Student: The target is a DUF3842 family protein from bacteria, possibly just one domain: MKILIIDAQGGGMGRQLVTSVKKEFPQAEVGAVGTNSLATSNMLKAGADYAATGENAVLVGCRRSDVIIGPVGIAIADSMHGEITPAMAAAVGQSNAKKLLIPMNQCGNVIVGVKNTSMSYMIEAVTGQLREYVKGYVF

The starting binder is a nanobody: QVQLVESGGGLVQAGGSLRLSCAASGSKLSKMLTGWYRQAPGKQRELVAAIISANDANYADSVKGRFTLSRDNAKNTVYLQMNSLKPEDTAVYYCNVKRYGEYWGQGTQVTVSS

Folding the sequences together gives this model.
């Protein structure tokens, strides 16, 4: 099972995602792609099995992965202060991977029906969805 | 390259118990998606039990409450404890692991007599 975690900016969400996913799913291959070197470095330090930076790494990673995890902005062109290119967003959206997208209200994007949800709650929700995915992947 | 060696199969009367073992070499089982499958004559191979996460296992409905999956990381071995065995549990049981490829054991025969 190949999991891709994509993050931008400081990589704080990506770091916590990598830490929690590696802890609960040591059997998974976790790749991390940052839009910048700071995000990439933080996810690698958190225990990603590999890490890469930039647009082409996102494109390649989206083609190779079973599950894509990250802030919802990774699927929205020009989001996250311009760090998500149109090609990145398209690659995420067009991938056959299951997308586990964490809702964020920022940069002119409002995800309706979602309110003040803590980071820890959202990460636990992701690992819950991964447990259900693993059941379908092997069965 | 990963090698899997299954053991613990045999002939048992209905209501009896067996413990299957799968010893791995070449990689750590804790780093792989590990499970047991079975195939009865003339049937398709079916999942019996798999380790879903570090602390969770999942079971086929037909074996829930009777079979227990466990792992000994120090011995790099996964076990399937099979209790209250029924004739319909008769099959060849296979150990399976997945990460960078898929690997199967040779299979061990379980025969449950009525």
């Amino acid at each position: 099972m190949k999991i891709l975690i994509i993050d931008a900016q400081g990589g704080g969400m990506g770091r916590q995602l990598v830490t929690s996913v590696k802890k609960e799913f040591p059997q998974a291959e976790v790749g991390a792609v940052g839009t910048n070197s700071l995000a990439t470095s933080n996810m690698l330090k958190a225990g990603a099995d590999y890490a890469a930076t930039g647009e082409n790494a996102v494109l390649v990673g989206c083609r190779r992965s079973d599950v894509i995890i990250g802030p919802v902005g990774i699927a929205i062109a020009d989001s996250m202060h311009g760090e998500i290119t149109p090609a990145m967003a398209a690659a995420v959206g067009q991938s056959n991977a299951k997308k586990l997208l964490i809702p964020m209200n920022q940069c002119g994007n409002v995800i309706v029906g979602v309110k003040n949800t803590s980071m820890s709650y959202m990460i636990e929700a992701v690992t819950g969805q991964l447990r259900e995915y693993v059941k379908g992947y092997v069965f | 390259q990963v090698q899997l060696v299954e053991s613990g199969g045999g002939l048992v009367q209905a209501g009896g118990s067996l413990r299957l073992s799968c010893a791995a070499s070449g990689s750590k089982l804790s780093k792989m998606l590990t499970g047991w499958y079975r195939q009865a004559p003339g049937k398709q191979r079916e999942l019996v039990a798999a380790i879903i996460s570090a602390n969770d296992a999942n079971y086929a409905d037909s074996v829930k409450g009777r079979f227990t999956l466990s792992r000994d990381n120090a011995k790099n071995t996964v076990y399937l404890q099979m209790n209250s065995l029924k004739p319909e549990d008769t099959a060849v049981y296979y150990c399976n692991v997945k990460r960078y490829g898929e690997y199967w054991g040779q299979g061990t025969q379980v025969t449950v007599s009525s």

Where do they meet?

Tutor: Numbering sequentially along each chain, the site covers target Lys22 to Glu29, Asp49, and a helix and tail from Arg131 to Phe139. Binder Leu33, Leu47 and Ala50 gather around target Val138. In CDR2, Ile52 lies against the helix and Ala54 makes a backbone hydrogen bond with target Glu24. In CDR3, Arg99 forms a salt bridge with target Asp49. All structures and binding effects here are computed, not measured.

Student: Is A54N good or bad for binding?

Tutor: Neither, as predicted, so the starting design stays. Asn54 keeps alanine's backbone bond to target Glu24 and its packing against Glu24 and Pro26. An added hydrogen bond to the target's Lys23 backbone brings no evident benefit.

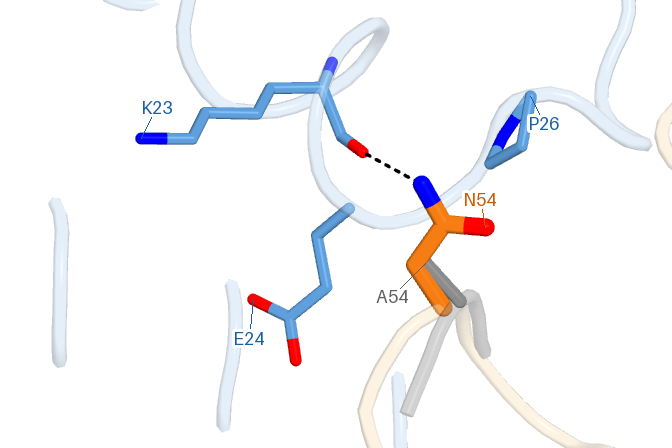
A54N beside target Lys23, Glu24 and Pro26, with the old side chain gray, the new one orange and target residues blue. Here and below, any dashes link polar atoms that lie close in one sampled model; the description keeps to bonds found in a majority of the models.

Student: Would D56L mature affinity?

Tutor: No, it erodes predicted affinity. Binder Asp56 only grazes target Arg131, yet with leucine the complex cannot be modelled reliably. An acid probably suits this positively charged stretch better than a hydrocarbon.

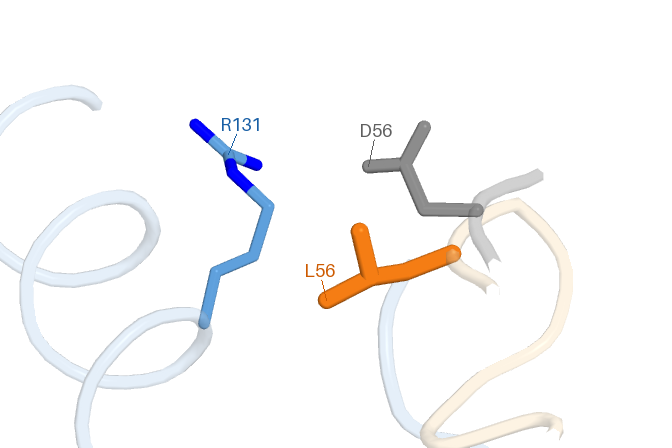
D56L laid onto the earlier pose, near target Arg131.

Student: Is K31N a gain or a loss?

Tutor: A predicted loss. Lys31 in CDR1 brushes target Pro26 and Gln27, and the mutant's placement is uncertain. Such light contacts do not explain the result.

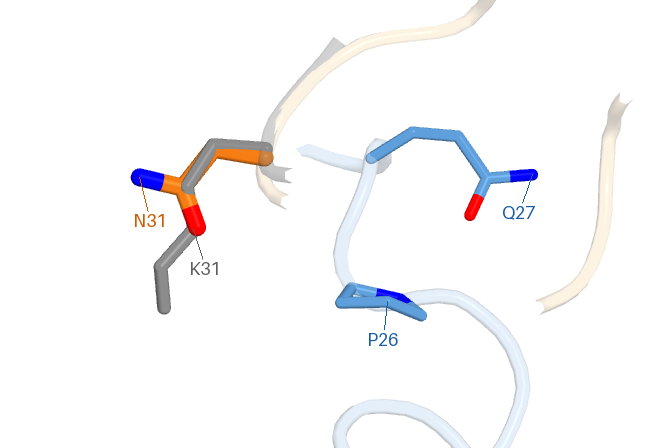
K31N on the earlier pose, beside target Pro26 and Gln27.

Student: Does A54V gain or lose affinity?

Tutor: It gains predicted affinity and becomes the running best. Val54 retains the backbone bond to target Glu24 and still rests against Glu24 and Pro26. The partners are unchanged, so the larger nonpolar side chain may simply fit the proline ring more snugly.

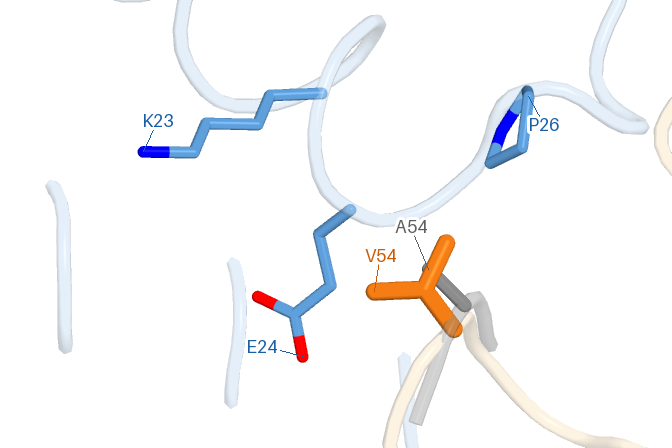
A54V with target Lys23, Glu24 and Pro26.

Student: Building on Val54, characterise the effect of S53R.

Tutor: Very unfavourable: computed binding suffers badly. Binder Ser53 tucks against target Glu24 and Phe25, whereas arginine leaves no dependable arrangement. Despite the nearby acid, there may be too little room for it.

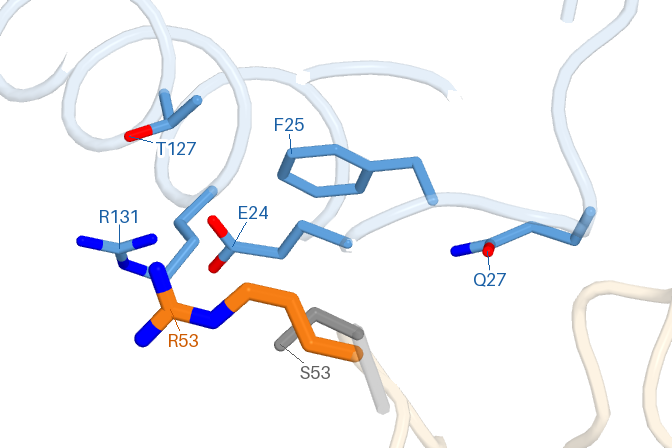
S53R overlaid on the earlier pose, among target Glu24, Phe25 and Arg131.

Student: Is L33A+S53V+N58G+R99Q good or bad?

Tutor: Very bad for predicted binding, with no settled pose. It alters Leu33 by target Val138, Ser53 by target Phe25, Asn58 by target Lys135, and Arg99, the partner of target Asp49. Lost packing and a lost salt bridge are plausible causes, but no one substitution can be blamed.

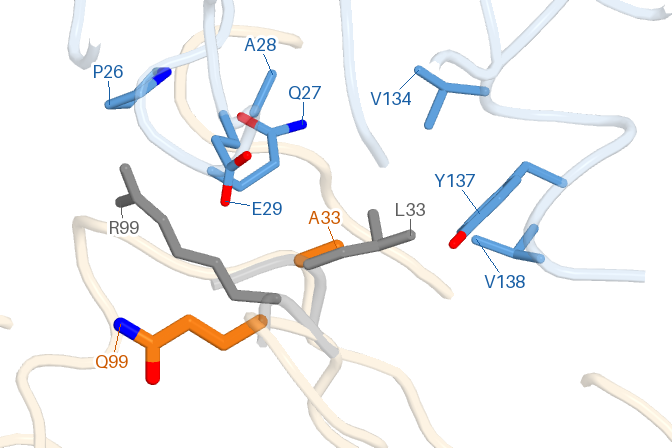
L33A and R99Q on the earlier pose, with target Gln27, Glu29, Tyr137 and Val138.

Student: Would M32F+D56E+A57S count as affinity-maturing?

Tutor: Yes, predicted affinity rises, and all three join the running best. Phe32 skims target Gln27 as methionine does, and binder position 57 makes no lasting contact either way. Where Asp56 just reaches target Arg131, Glu56 forms a salt bridge with target Lys135. Binder Ser53 also gains a hydrogen bond to target Glu24. Glutamate's longer reach may help, though this mutant does not isolate it.

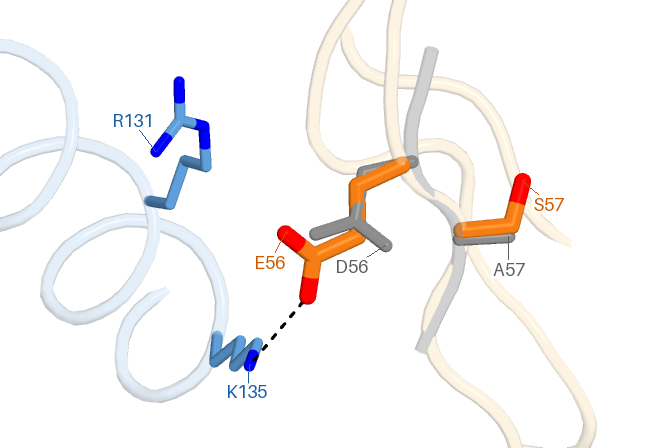
D56E and A57S near target Arg131 and Lys135.

Student: In your view, is A50D a gain or a loss?

Tutor: Seemingly a large loss, going by the prediction. Binder Ala50 sits against target Val138, and the aspartate version has no trustworthy fit. Burying a charge against a nonpolar side chain is probably too costly.

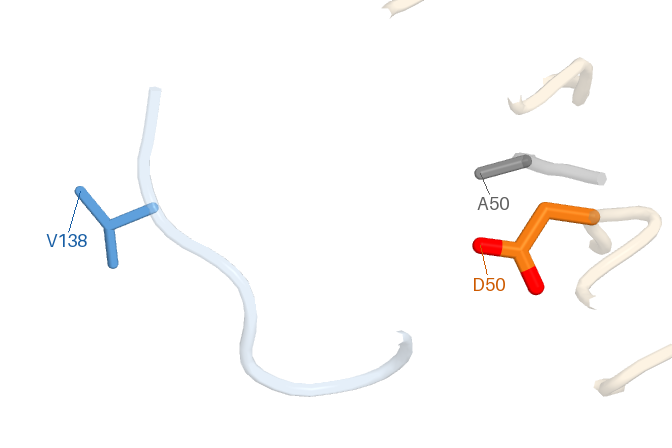
A50D beside target Val138.

Student: Tell me whether S30P+I52V+R99K+Y100S gains or loses affinity.

Tutor: It is predicted to lose a great deal. In the running best, Ser30 and Ile52 hydrogen-bond through their backbones to target Gln27, Ile52 leans on the helix, Arg99 lies near target Lys22, and Tyr100 bonds to target Glu29. The mutant cannot be placed with confidence. Proline restricts the backbone while valine and serine offer less surface, but their effects cannot be separated.

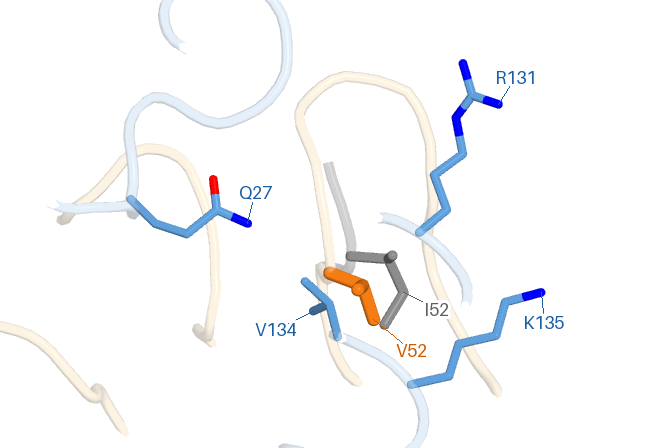
I52V on the earlier pose, with target Gln27, Arg131, Val134 and Lys135.

Student: How does K31T+F32M+S53G+E56D affect binding?

Tutor: Very unfavourably, by prediction, and no clear pose emerges. Binder Lys31 and Phe32 have only marginal contacts to lose. Glycine, however, removes the serine side chain beside target Glu24, and aspartate shortens the acid that reaches target Lys135. Either could contribute.

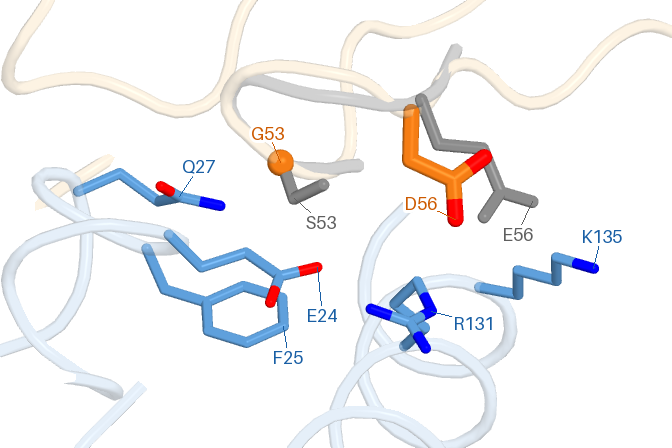
S53G and E56D with target Glu24, Phe25, Arg131 and Lys135.

Student: Good or bad for binding: S53Q?

Tutor: Very bad, as modelled. Gln53 keeps serine's contacts with target Glu24 and Phe25 and even adds a hydrogen bond to target Arg131. But binder Ile52 loses its packing against that arginine, and binder Asn58 comes away from target Lys135. The longer side chain seems to win its bond at its neighbours' expense.

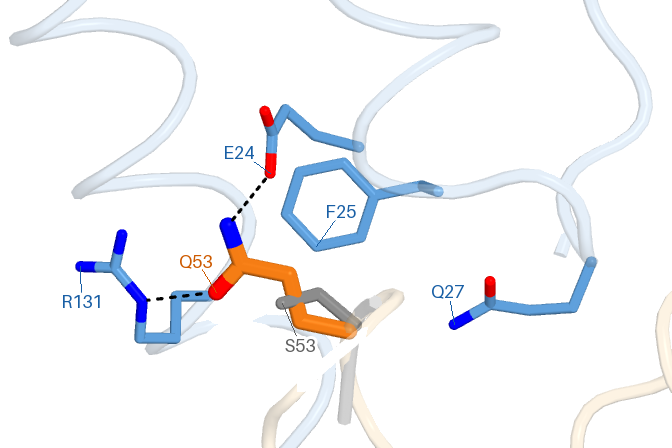
S53Q among target Glu24, Phe25, Gln27 and Arg131.

Student: Is R99M an affinity-maturing change?

Tutor: No, expected affinity falls sharply, and the pose becomes uncertain. In the running best, Arg99 sits near the like-charged target Lys22, which does not explain why removing its charge hurts. Its salt bridge to target Asp49 in earlier designs suggests the charge may still be useful.

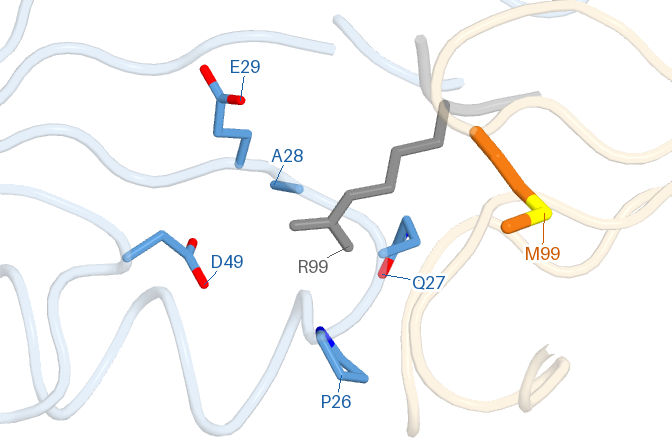
R99M laid onto the earlier pose, near target Pro26, Glu29 and Asp49.

Student: Is S53Y a gain or a loss for binding?

Tutor: A heavy predicted loss. Serine's hydrogen bond to target Glu24 and contact with Phe25 give way to an unresolved interface. As with arginine and glutamine, size is the likely problem.

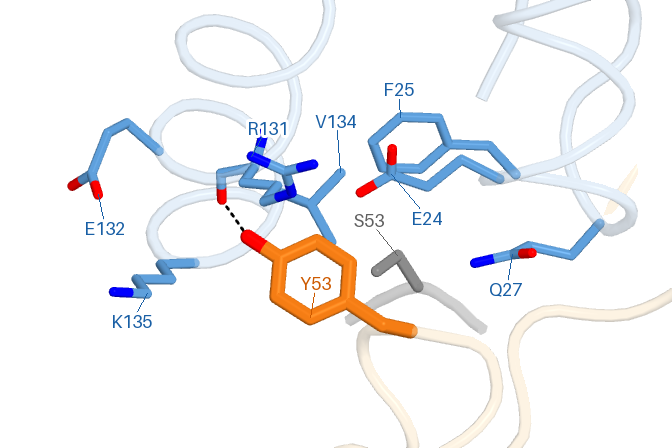
S53Y with target Glu24, Phe25, Arg131 and Val134.

Student: Does S30I gain or lose affinity for the target?

Tutor: It gains in the prediction and is carried into the running best. Ser30 in CDR1 shares a backbone hydrogen bond with target Gln27; Ile30 instead rests on target Pro26. Covering that nonpolar ring may be worth more than the bond, echoing binder Val54.

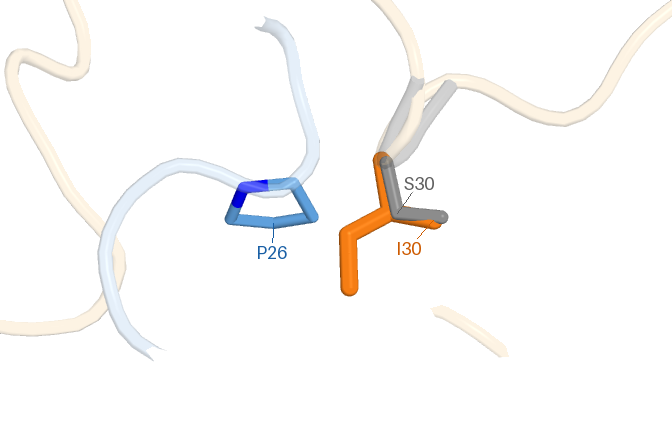
S30I beside target Pro26.

Student: Characterise the effect of V54E.

Tutor: Strongly unfavourable for computed binding. Valine's fit against target Glu24 and Pro26 is replaced by no convincing pose. Glutamate probably repels Glu24 and suits the proline poorly, consistent with uncharged alanine, asparagine and valine all being tolerated.

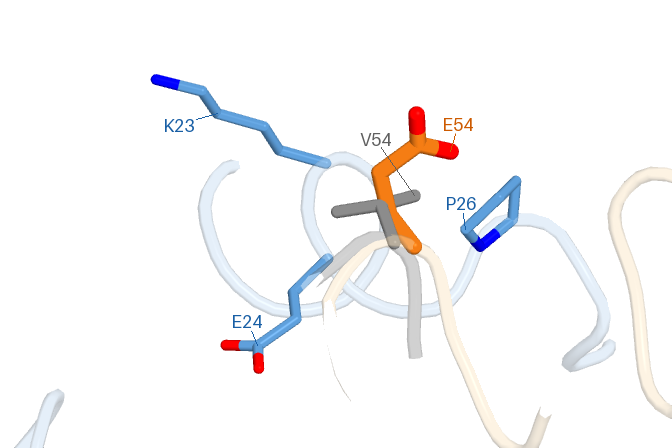
V54E on the earlier pose, with target Lys23, Glu24 and Pro26.

Student: Is L33Q+N58D+Y59A good or bad?

Tutor: Very bad for predicted binding, and the mutant has no reliable placement. Beforehand, binder Leu33 touches target Val134, Tyr137 and Val138, binder Asn58 meets target Lys135, and binder Tyr59 has no consistent partner on the target. A polar side chain on that nonpolar patch might be costly, but the three substitutions are confounded.

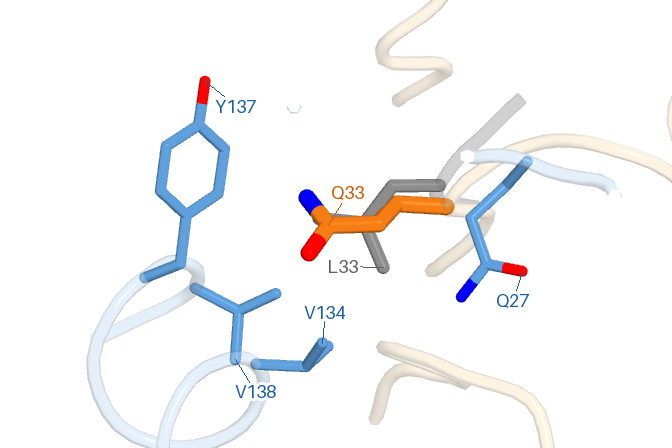
L33Q overlaid on the earlier pose, with target Gln27, Val134, Tyr137 and Val138.

Student: Would L33Q+T34V+N58D+Y59A mature affinity?

Tutor: Yes, predicted affinity improves, making this the running best. Gln33 keeps target Val138 and trades Val134 and Tyr137 for Gln27. Binder position 58 shifts from target Lys135 to Phe139, which binder Ala50 now also contacts and Ala59 grazes. Binder Tyr37 loses its hydrogen bond to the target's Val138 backbone.

Only T34V separates this mutant from the previous one, so it makes the difference in this background. Neither threonine nor valine there holds a contact with the target, so the effect is presumably indirect, perhaps through the nanobody's own packing.

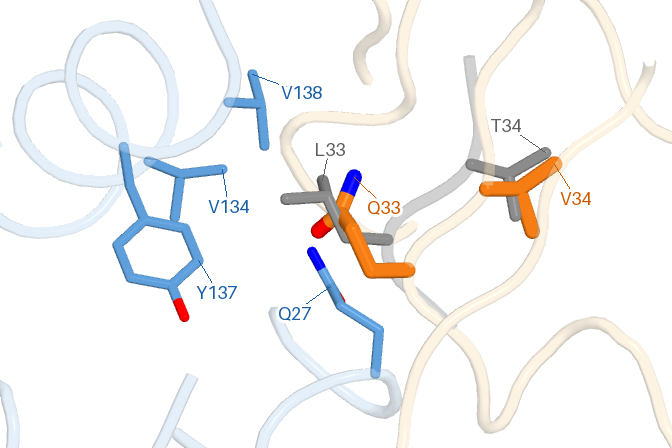
L33Q and T34V with target Gln27, Val134, Tyr137 and Val138.

Student: Which design is best overall?

Tutor: The one carrying S30I+M32F+L33Q+T34V+A54V+D56E+A57S+N58D+Y59A. It has a confidently modelled interface and is predicted to bind far better than the start: QVQLVESGGGLVQAGGSLRLSCAASGSKLIKFQVGWYRQAPGKQRELVAAIISVNESDAADSVKGRFTLSRDNAKNTVYLQMNSLKPEDTAVYYCNVKRYGEYWGQGTQVTVSS

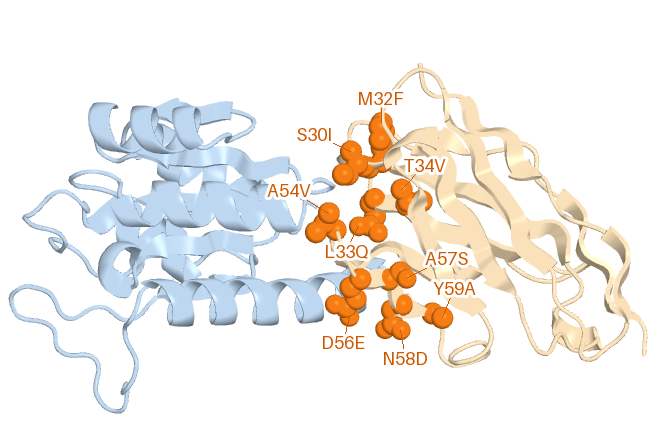
The final complex, with the target pale blue, the binder pale orange and side chains that differ from the start as orange spheres.

Student: What does this target want from a binder?

Tutor: The predictions favour nonpolar cover at two places: binder Ile30 and Val54 on target Pro26, and binder Leu47, Ala50 and Ala60 around the target's Val138 and Phe139 patch. Between them, binder Ile52 lies along the helix, and the CDR2 backbone bonds to target Glu24 and Gln27.

They also favour a small serine at binder position 53, glutamate at 56 to reach target Lys135, and arginine at 99, which in the final design pairs with target Asp49 and bonds to the Pro26 backbone. Binder Gln33, Asp58 and Ala59 are favoured as a set only alongside Val34.

On the binder, they argue against longer or bulkier side chains at 53, acids at 50 or 54, asparagine at 31, and nonpolar replacements for the charges at 56 and 99.